The target is bacterial ribosome-binding factor A, a protein that helps the small ribosomal subunit mature.

Target sequence: MRGHKHERIESRLVKEISYLILRSIKDPRIQGVHVVSVKLSPDHHLARVYYSTLNESSDVADVQRGLDSAKGFMRSEIRKTLPLKVIPEIAFFFDPSIREGDRILGILRELDKEKQKPPQP

The site combines a helical face bearing target S18, Y19 and L22, a strand bearing H34 and V36, the nearby loop residue L54, and a helix running through I98, G101 and L105. The binder is a 70-residue minibinder with two main helices.

Starting binder sequence: DEERKEIIKILKKIIKKILRFLKNLVKLIIKLAANGDDDEDVRKRLRYLFQINRKKFKQLLKAYLKVKKQ

Modelled complex:
Amino acid sequence: MRGHKHERIESRLVKEISYLILRSIKDPRIQGVHVVSVKLSPDHHLARVYYSTLNESSDVADVQRGLDSAKGFMRSEIRKTLPLKVIPEIAFFFDPSIREGDRILGILRELDKEKQKPPQP
Amino acid sequence: DEERKEIIKILKKIIKKILRFLKNLVKLIIKLAANGDDDEDVRKRLRYLFQINRKKFKQLLKAYLKVKKQ
């Protein structure tokens, strides 16, 4: 079972990375990004940052490239601001859950339209 | 049937993720306020993100409850 130190570090990383994206990184490719969660590896050497985008039509490849280009800057800032013994490498992963939800909602809306149409005699 | 059970499972998973995200947005808003950050553009982005995801949460929850009752 992961300890409370592990979860505490993950929470601090969510806050700090989110803050850096909002305040310090002005890359237009990532302005619509928000951090969903951070999963820190057991040895603390890798932080998997799961993100979503503001706009469902955003080009995820462009967003991913923007985030990847900012990895070094973010790691440097985290080293300066958090008292961590090990400064993790940062990897960004798109979380498709919100887009999957929109697709499901669309399917359900189409099914509801079929139910509301009167049967044709 | 099995399709309905799978839809319910997927909706439940997505709803939980959106709730976690909304909770994290509240924490970030508190952090920005505590740091004295009053950047209007940042505040507008956070409000928009919160509103969009809260609307999406409500839509998904309504759909989940409707499908579960069938």
């Amino acid at each position: 079972m992961r300890g409370h130190k592990h979860e505490r570090i993950e929470s601090r990383l969510v806050k700090e990375i989110s803050y850096l994206i909002l305040r310090s990184i002005k890359d237009p490719r990532i302005q619509g990004v928000h951090v969903v969660s951070v999963k820190l590896s057991p040895d603390h050497h890798l932080a998997r940052v799961y993100y979503s985008t503001l706009n469902e039509s955003s080009d995820v490849a462009d967003v991913q490239r923007g985030l990847d280009s900012a990895k070094g800057f973010m790691r440097s800032e985290i080293r300066k601001t958090l008292p961590l013994k090990v400064i993790p490498e940062i990897a960004f992963f798109f979380d498709p859950s919100i887009r999957e939800g929109d697709r499901i909602l669309g399917i359900l809306r189409e099914l509801d339209k079929e139910k509301q149409k009167p049967p044709q005699p | 049937d099995e399709e309905r059970k799978e839809i319910i499972k997927i909706l439940k998973k997505i709803i939980k993720k959106i709730l976690r995200f909304l909770k994290n947005l509240v924490k970030l808003i508190i952090k920005l306020a505590a740091n004295g950050d009053d950047d209007e553009d940042v505040r507008k982005r956070l409000r928009y993100l919160f509103q969009i995801n809260r609307k999406k949460f409500k839509q998904l929850l309504k759909a989940y409850l409707k499908v579960k009752k069938q």

All structures and binding outcomes here are predictions, with no laboratory measurement behind them. Each variant is built from, and compared with, the best design so far, called the incumbent. Replacements are always in the binder, and target residues are labelled as such.

## Variant 1: L49->V

Q: Does L49->V, in the second helix, leave predicted binding unchanged?

A: Yes, essentially unchanged. Valine is a shorter, branched hydrophobic residue, but neither this variant nor the starting design settles into a reliable position on the target, so there are no contacts to compare. The starting design remains the incumbent.

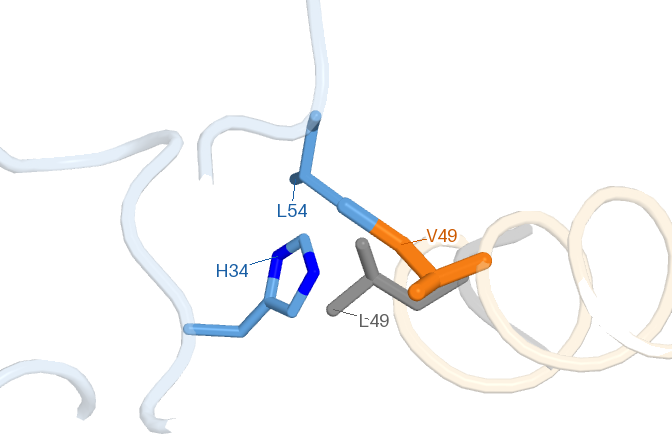
L49->V beside target H34 and L54, with the old side chain in gray, the new one in orange and target residues in blue. In every panel, a dashed line is a polar contact in that particular model; the text goes by what most predictions agree on, which may be fewer bonds.

## Variant 2: F21->L

Q: What is the expected affinity change for F21->L, in the first helix?

A: An increase. With F21 the binder has no convincing placement, whereas with L21 it docks, and the leucine rests against target H34. A smaller, more flexible hydrophobic side chain may fit against this strand more easily than a rigid ring. This variant becomes the incumbent.

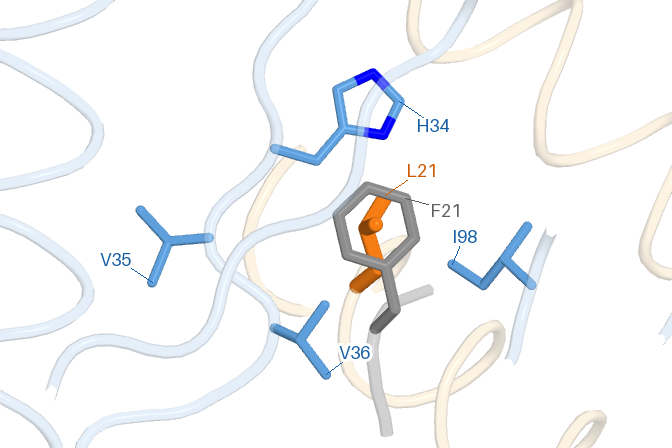
F21->L near target H34, V35, V36 and I98.

## Variant 3: L28->Y, L49->F and L60->I

Q: How do L28->Y, L49->F and L60->I together affect predicted binding strength?

A: It falls steeply, and the binder no longer docks reliably. In the incumbent, these leucines cover three separate patches: L28 touches target S18, Y19 and L22, L49 touches target H34 and L54, and L60 touches target G101 and L105. Two rings and a differently branched side chain could upset the fit at any of them, so this variant alone cannot assign blame. All three leucines stay.

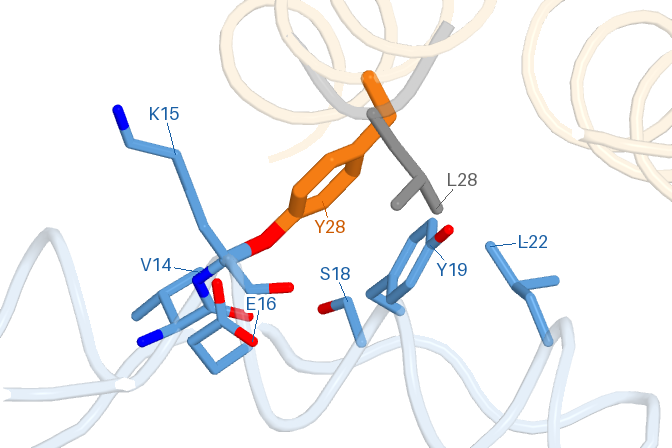
L28->Y among target K15, S18, Y19 and L22.

## Variant 4: L21->Y

Q: Should I prioritize L21->Y when choosing which binders to make?

A: No, predicted binding falls. Tyrosine still meets target H34, as leucine does. Elsewhere, binder L46 gains target L22 and binder Q59 gains target L105, while binder I14 loses target G101. These shifts do not clearly explain the decline, but both phenylalanine and tyrosine fare worse than leucine, which suggests that a ring suits position 21 poorly. L21 is retained.

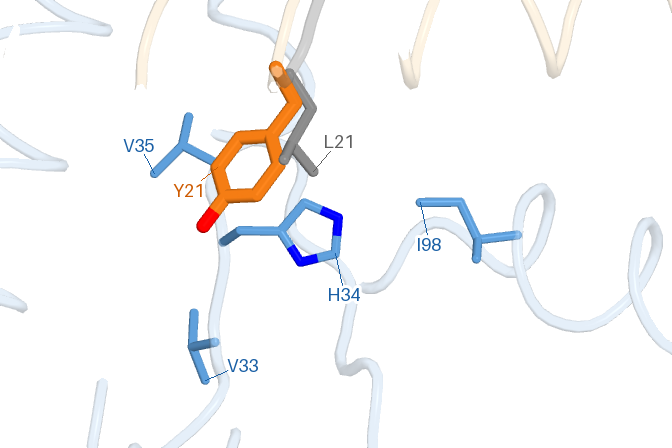
L21->Y near target V33, H34, V35 and I98.

## Variant 5: L28->Y

Q: Does L28->Y on its own leave predicted binding unchanged?

A: No, it goes down. Leucine nestles against target S18, Y19 and L22, and with tyrosine the binder has no dependable placement. The larger, hydroxyl-tipped ring probably fits this helical face badly. This replacement is therefore enough to disrupt docking, although the steeper fall in variant 3 suggests that its companions there add to the damage. The incumbent stands.

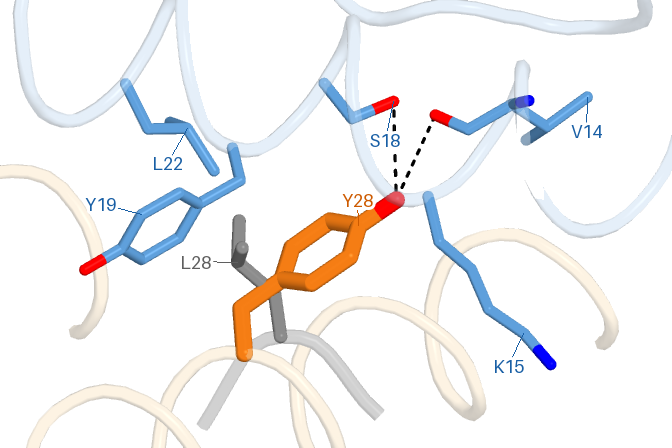
L28->Y on its own, near target V14, K15, S18, Y19 and L22.

## Variant 6: R45->K

Q: What affinity change is expected from R45->K, in the second helix?

A: None to speak of. Arginine hydrogen-bonds to target Q31, and lysine keeps that bond while also leaning on target L22. Binder L46 and Q59 pick up target L22 and L105 respectively, and binder I7 loses target L108. Either long, positive side chain seems able to do this job, and R45 stays.

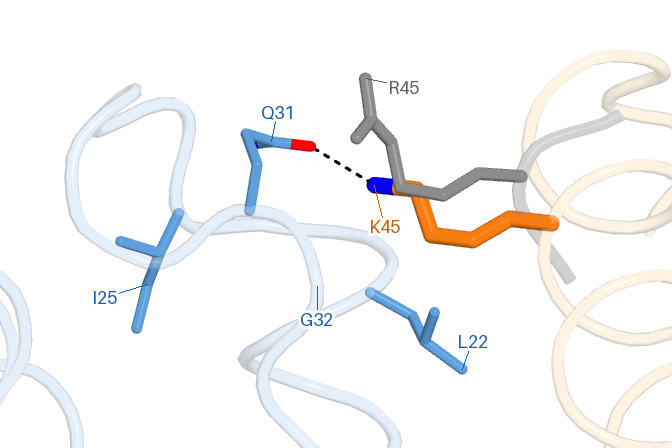
R45->K near target L22, I25, Q31 and G32.

## Variant 7: N53->F

Q: What impact does N53->F, in the second helix, have on predicted binding strength?

A: It increases. The small, polar asparagine only grazes target H34 and L54, while phenylalanine packs against both. The ring plausibly fills spare room and shields hydrophobic surface from water. Binder L46 and Q59 again gain their contacts, but they also do so in variants that bring no benefit. Binder I7 loses target L108, and binder K31 loses target Y19. The new incumbent carries L21 and F53.

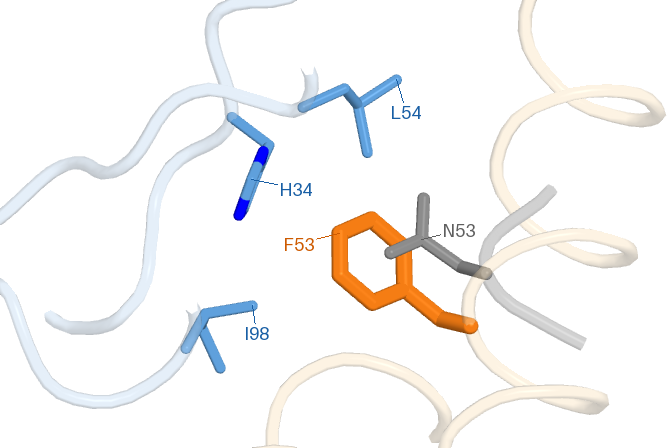
N53->F facing target H34, L54 and I98.

## Variant 8: R45->E, L46->F and F53->M

Q: Should I prioritize the combination of R45->E, L46->F and F53->M?

A: There is no particular reason to, as predicted binding is about the same. E45 still touches target L22 but lacks the hydrogen bond that arginine makes to its backbone in this incumbent. F46 extends the leucine's contact with target L22 to target S18. M53 keeps target H34 and trades target L54 for I98.

Contacts also reshuffle around target Y19, which exchanges binder L28 and D37 for binder D39 and V42, and around target H34, which exchanges binder L21 for L49. Gains and losses may cancel, and none of the replacements is kept.

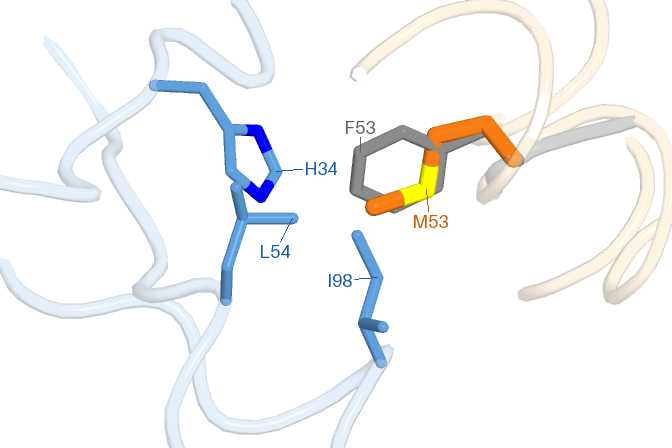
F53->M near target H34, L54 and I98.

## Variant 9: K17->R

Q: Does K17->R, in the first helix, leave predicted binding unchanged?

A: No, it drops. Lysine forms a salt bridge with target D95 and both touches and hydrogen-bonds to target S97. Arginine preserves the salt bridge and lies against both residues, but the hydrogen bond disappears. That loss may matter in this setting, showing that equal charge does not guarantee equal geometry. The incumbent keeps K17.

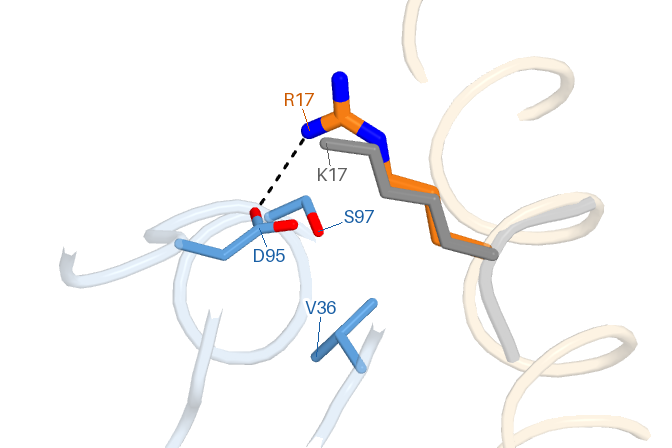
K17->R near target V36, D95 and S97.

## Variant 10: L28->R, Y48->L, K56->E and L60->A

Q: What is the expected affinity change for L28->R, Y48->L, K56->E and L60->A together?

A: A large decrease, with no trustworthy docking left. Arginine puts a charge where L28 meets target S18 and Y19. K56 lies along target I98 and forms a salt bridge with target D102, which glutamate would be expected to repel. Alanine removes most of the side chain with which L60 covers target G101 and L105. Y48 only brushes target L54, so it has less to lose. Several causes are plausible and none is isolated. The incumbent is unchanged.

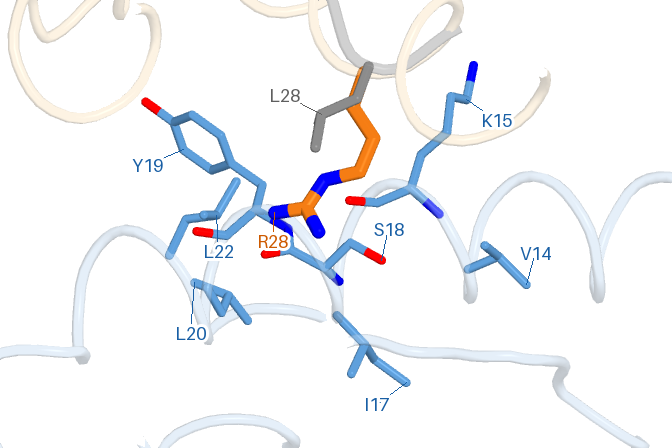
L28->R near target K15, S18, Y19 and L22, with the variant overlaid on the earlier design's pose.

## Variant 11: K17->R, L49->Y and I52->M

Q: How does combining K17->R, L49->Y and I52->M affect predicted binding strength?

A: It rises. R17 again keeps the salt bridge to target D95 and gives up the hydrogen bond to target S97. In the second helix, Y49 reaches target H34 as well as L54, where leucine in this incumbent touches only the latter, and M52 maintains isoleucine's contact with target L54. Binder R20 and L21 gain target V36, and L21 also gains target I98.

Since K17->R alone is unfavorable, the benefit probably comes from the other two replacements or from the combination, perhaps through closer seating along the strand. All three enter the incumbent.

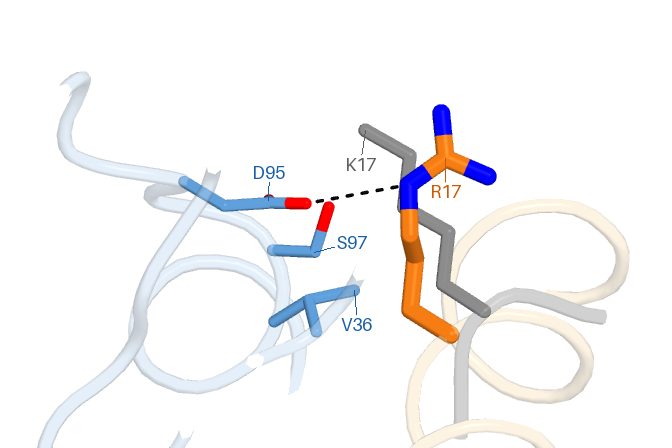
K17->R in the three-replacement variant, beside target V36, D95 and S97.

## Variant 12: Q59->E

Q: Should I prioritize Q59->E, in the second helix?

A: Not especially, since predicted binding hardly moves. Glutamine makes only glancing contact with target L105, and the similarly sized glutamate rests against it more fully. A leucine offers the new charge no partner, which may be why the closer contact brings no clear benefit. Q59 stays.

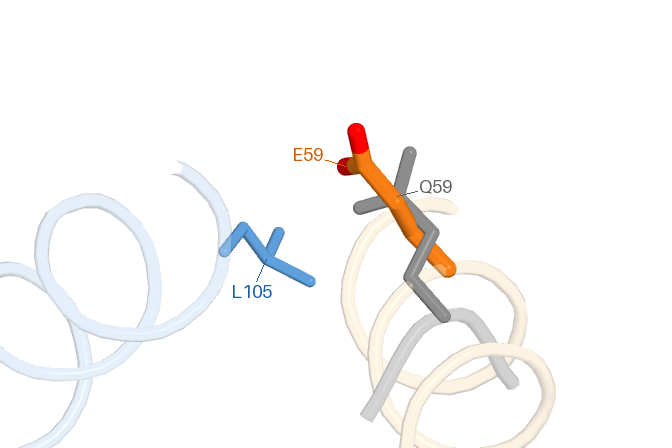
Q59->E next to target L105.

## Variant 13: L21->M, L28->I, L32->I and F53->H

Q: Do L21->M, L28->I, L32->I and F53->H together leave predicted binding unchanged?

A: No, it goes down. M21 keeps target V36 and I98 but exchanges target H34 for S52 and D95. I28 holds target S18 and gains V14, yet loses target Y19 and L22. I32 makes no lasting contact, whereas L32 covers target Y19, L22 and R23. H53 retains phenylalanine's contacts with target H34, L54 and I98 and adds a hydrogen bond to that histidine. Binder Y49 gains target L22, and binder K56 shifts from target I98 toward D102.

Weaker coverage of target Y19 and L22 is a likely cause, since isoleucine branches closer to the backbone than leucine, but no replacement is isolated. None is kept.

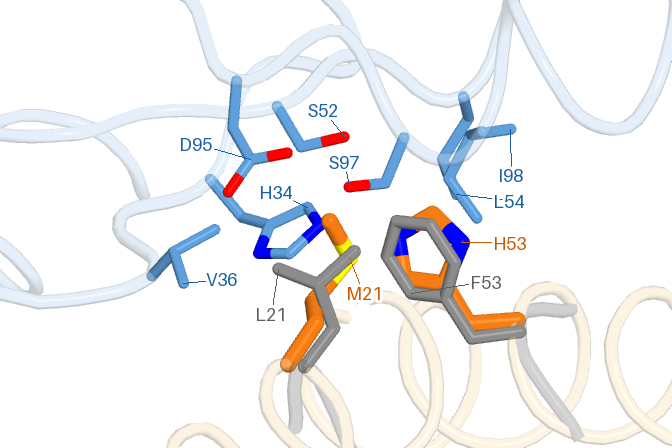
L21->M and F53->H near target H34, V36, L54 and I98, with the old binder overlaid on the new pose.

## Variant 14: L25->Y

Q: What affinity change is expected from L25->Y, in the first helix?

A: A decrease. Leucine only skims target H34, and tyrosine forms a hydrogen bond to it. However, binder K27 loses target K15, binder L28 loses target L22, and binder L32 loses target R23. The bulky ring may nudge this end of the helix away from the target, at a cost that one hydrogen bond cannot repay. L25 remains.

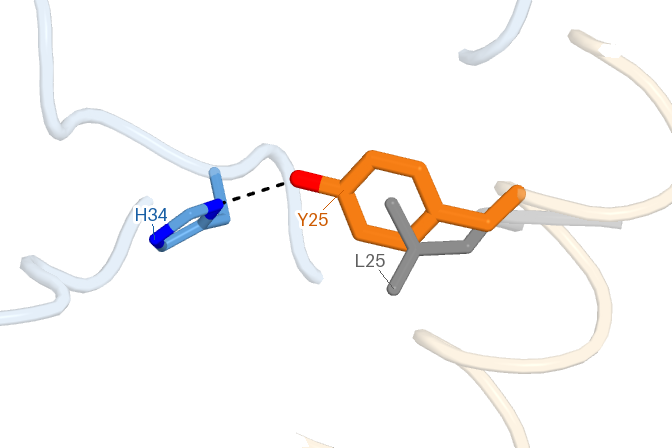
L25->Y next to target H34.

## Variant 15: R20->L, V26->G, Y49->N and Q59->E

Q: What impact do R20->L, V26->G, Y49->N and Q59->E together have on predicted binding strength?

A: It increases. L20 keeps arginine's contact with target V36, a natural hydrophobic partner, and lets go of target S37. Binder R17 now touches target V36 and hydrogen-bonds to target S37. N49 retains tyrosine's contacts with target H34 and L54 and adds a hydrogen bond to the histidine, against which binder L25 now also packs. E59 settles against target L105, while position 26 has no lasting contact before or after.

Binder L21, K27 and L32 lose contacts with target I98, K15 and R23 respectively. A better fit along the strand may outweigh these losses. Q59->E is neutral alone, and the credit cannot be divided among the rest. All four join the incumbent.

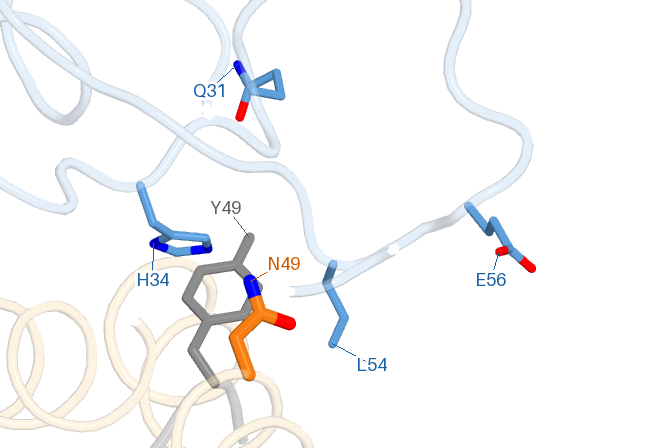
Y49->N near target Q31, H34, L54 and E56.

## Variant 16: E2->K

Q: Should I prioritize E2->K, at the start of the first helix?

A: There is no particular reason to, because predicted binding stays about level. Neither residue makes steady contact with the target, so the charge reversal probably has little to act on. The incumbent keeps E2.

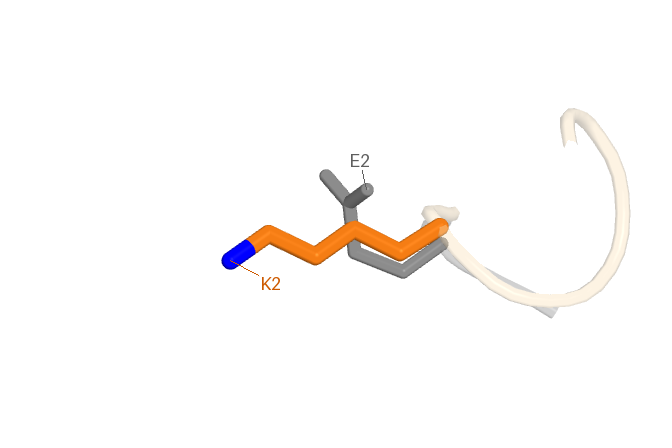
E2->K, with no target residue close enough to be drawn.

## What this target wants

The best design is variant 15, which docks confidently and is predicted to bind far better than the start. It carries K17->R, R20->L, F21->L, V26->G, L49->N, I52->M, N53->F and Q59->E.

Final binder sequence: DEERKEIIKILKKIIKRILLLLKNLGKLIIKLAANGDDDEDVRKRLRYNFQMFRKKFKELLKAYLKVKKQ

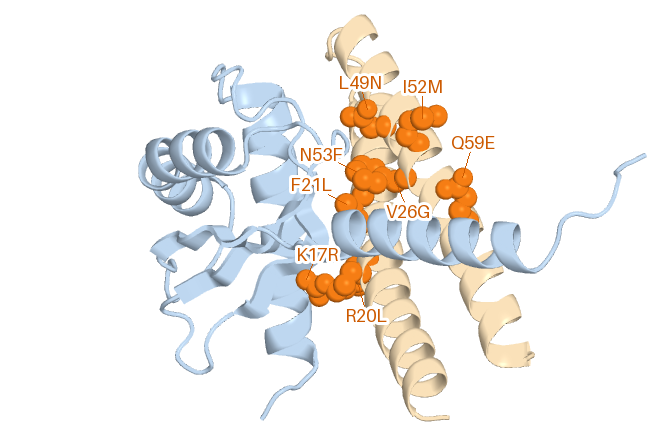
The final complex, with the target in pale blue, the binder in pale orange and side chains that differ from the start as orange spheres.

The predictions favor close, mostly hydrophobic coverage of three patches. Around target H34, V36 and L54, they favor leucine at binder position 21 and a large hydrophobic side chain such as phenylalanine at 53, the two choices that help on their own. Binder L20, L25, M52 and the hydrogen-bonding N49 complete this patch. At target Y19 and L22, they favor keeping leucines at binder positions 28 and 32. Along the target helix from S97 to L108, binder I10, L11, I14, I18, L60 and V67 supply the nonpolar surface, though none is tested alone.

Polar contacts frame these patches. Binder R17, K56 and D37 form salt bridges with target D95, D102 and R23 respectively, and binder N24 hydrogen-bonds to the backbone of the target strand.

The predictions argue against aromatic rings at binder position 21, tyrosine at 25 or 28, and K17->R by itself. Charge at 28, charge reversal at 56, shortening at 60 and isoleucine at 28, 32 or 60 are also suspect, though seen only in combinations. An added hydrogen bond appears worthwhile only when the surrounding packing largely survives.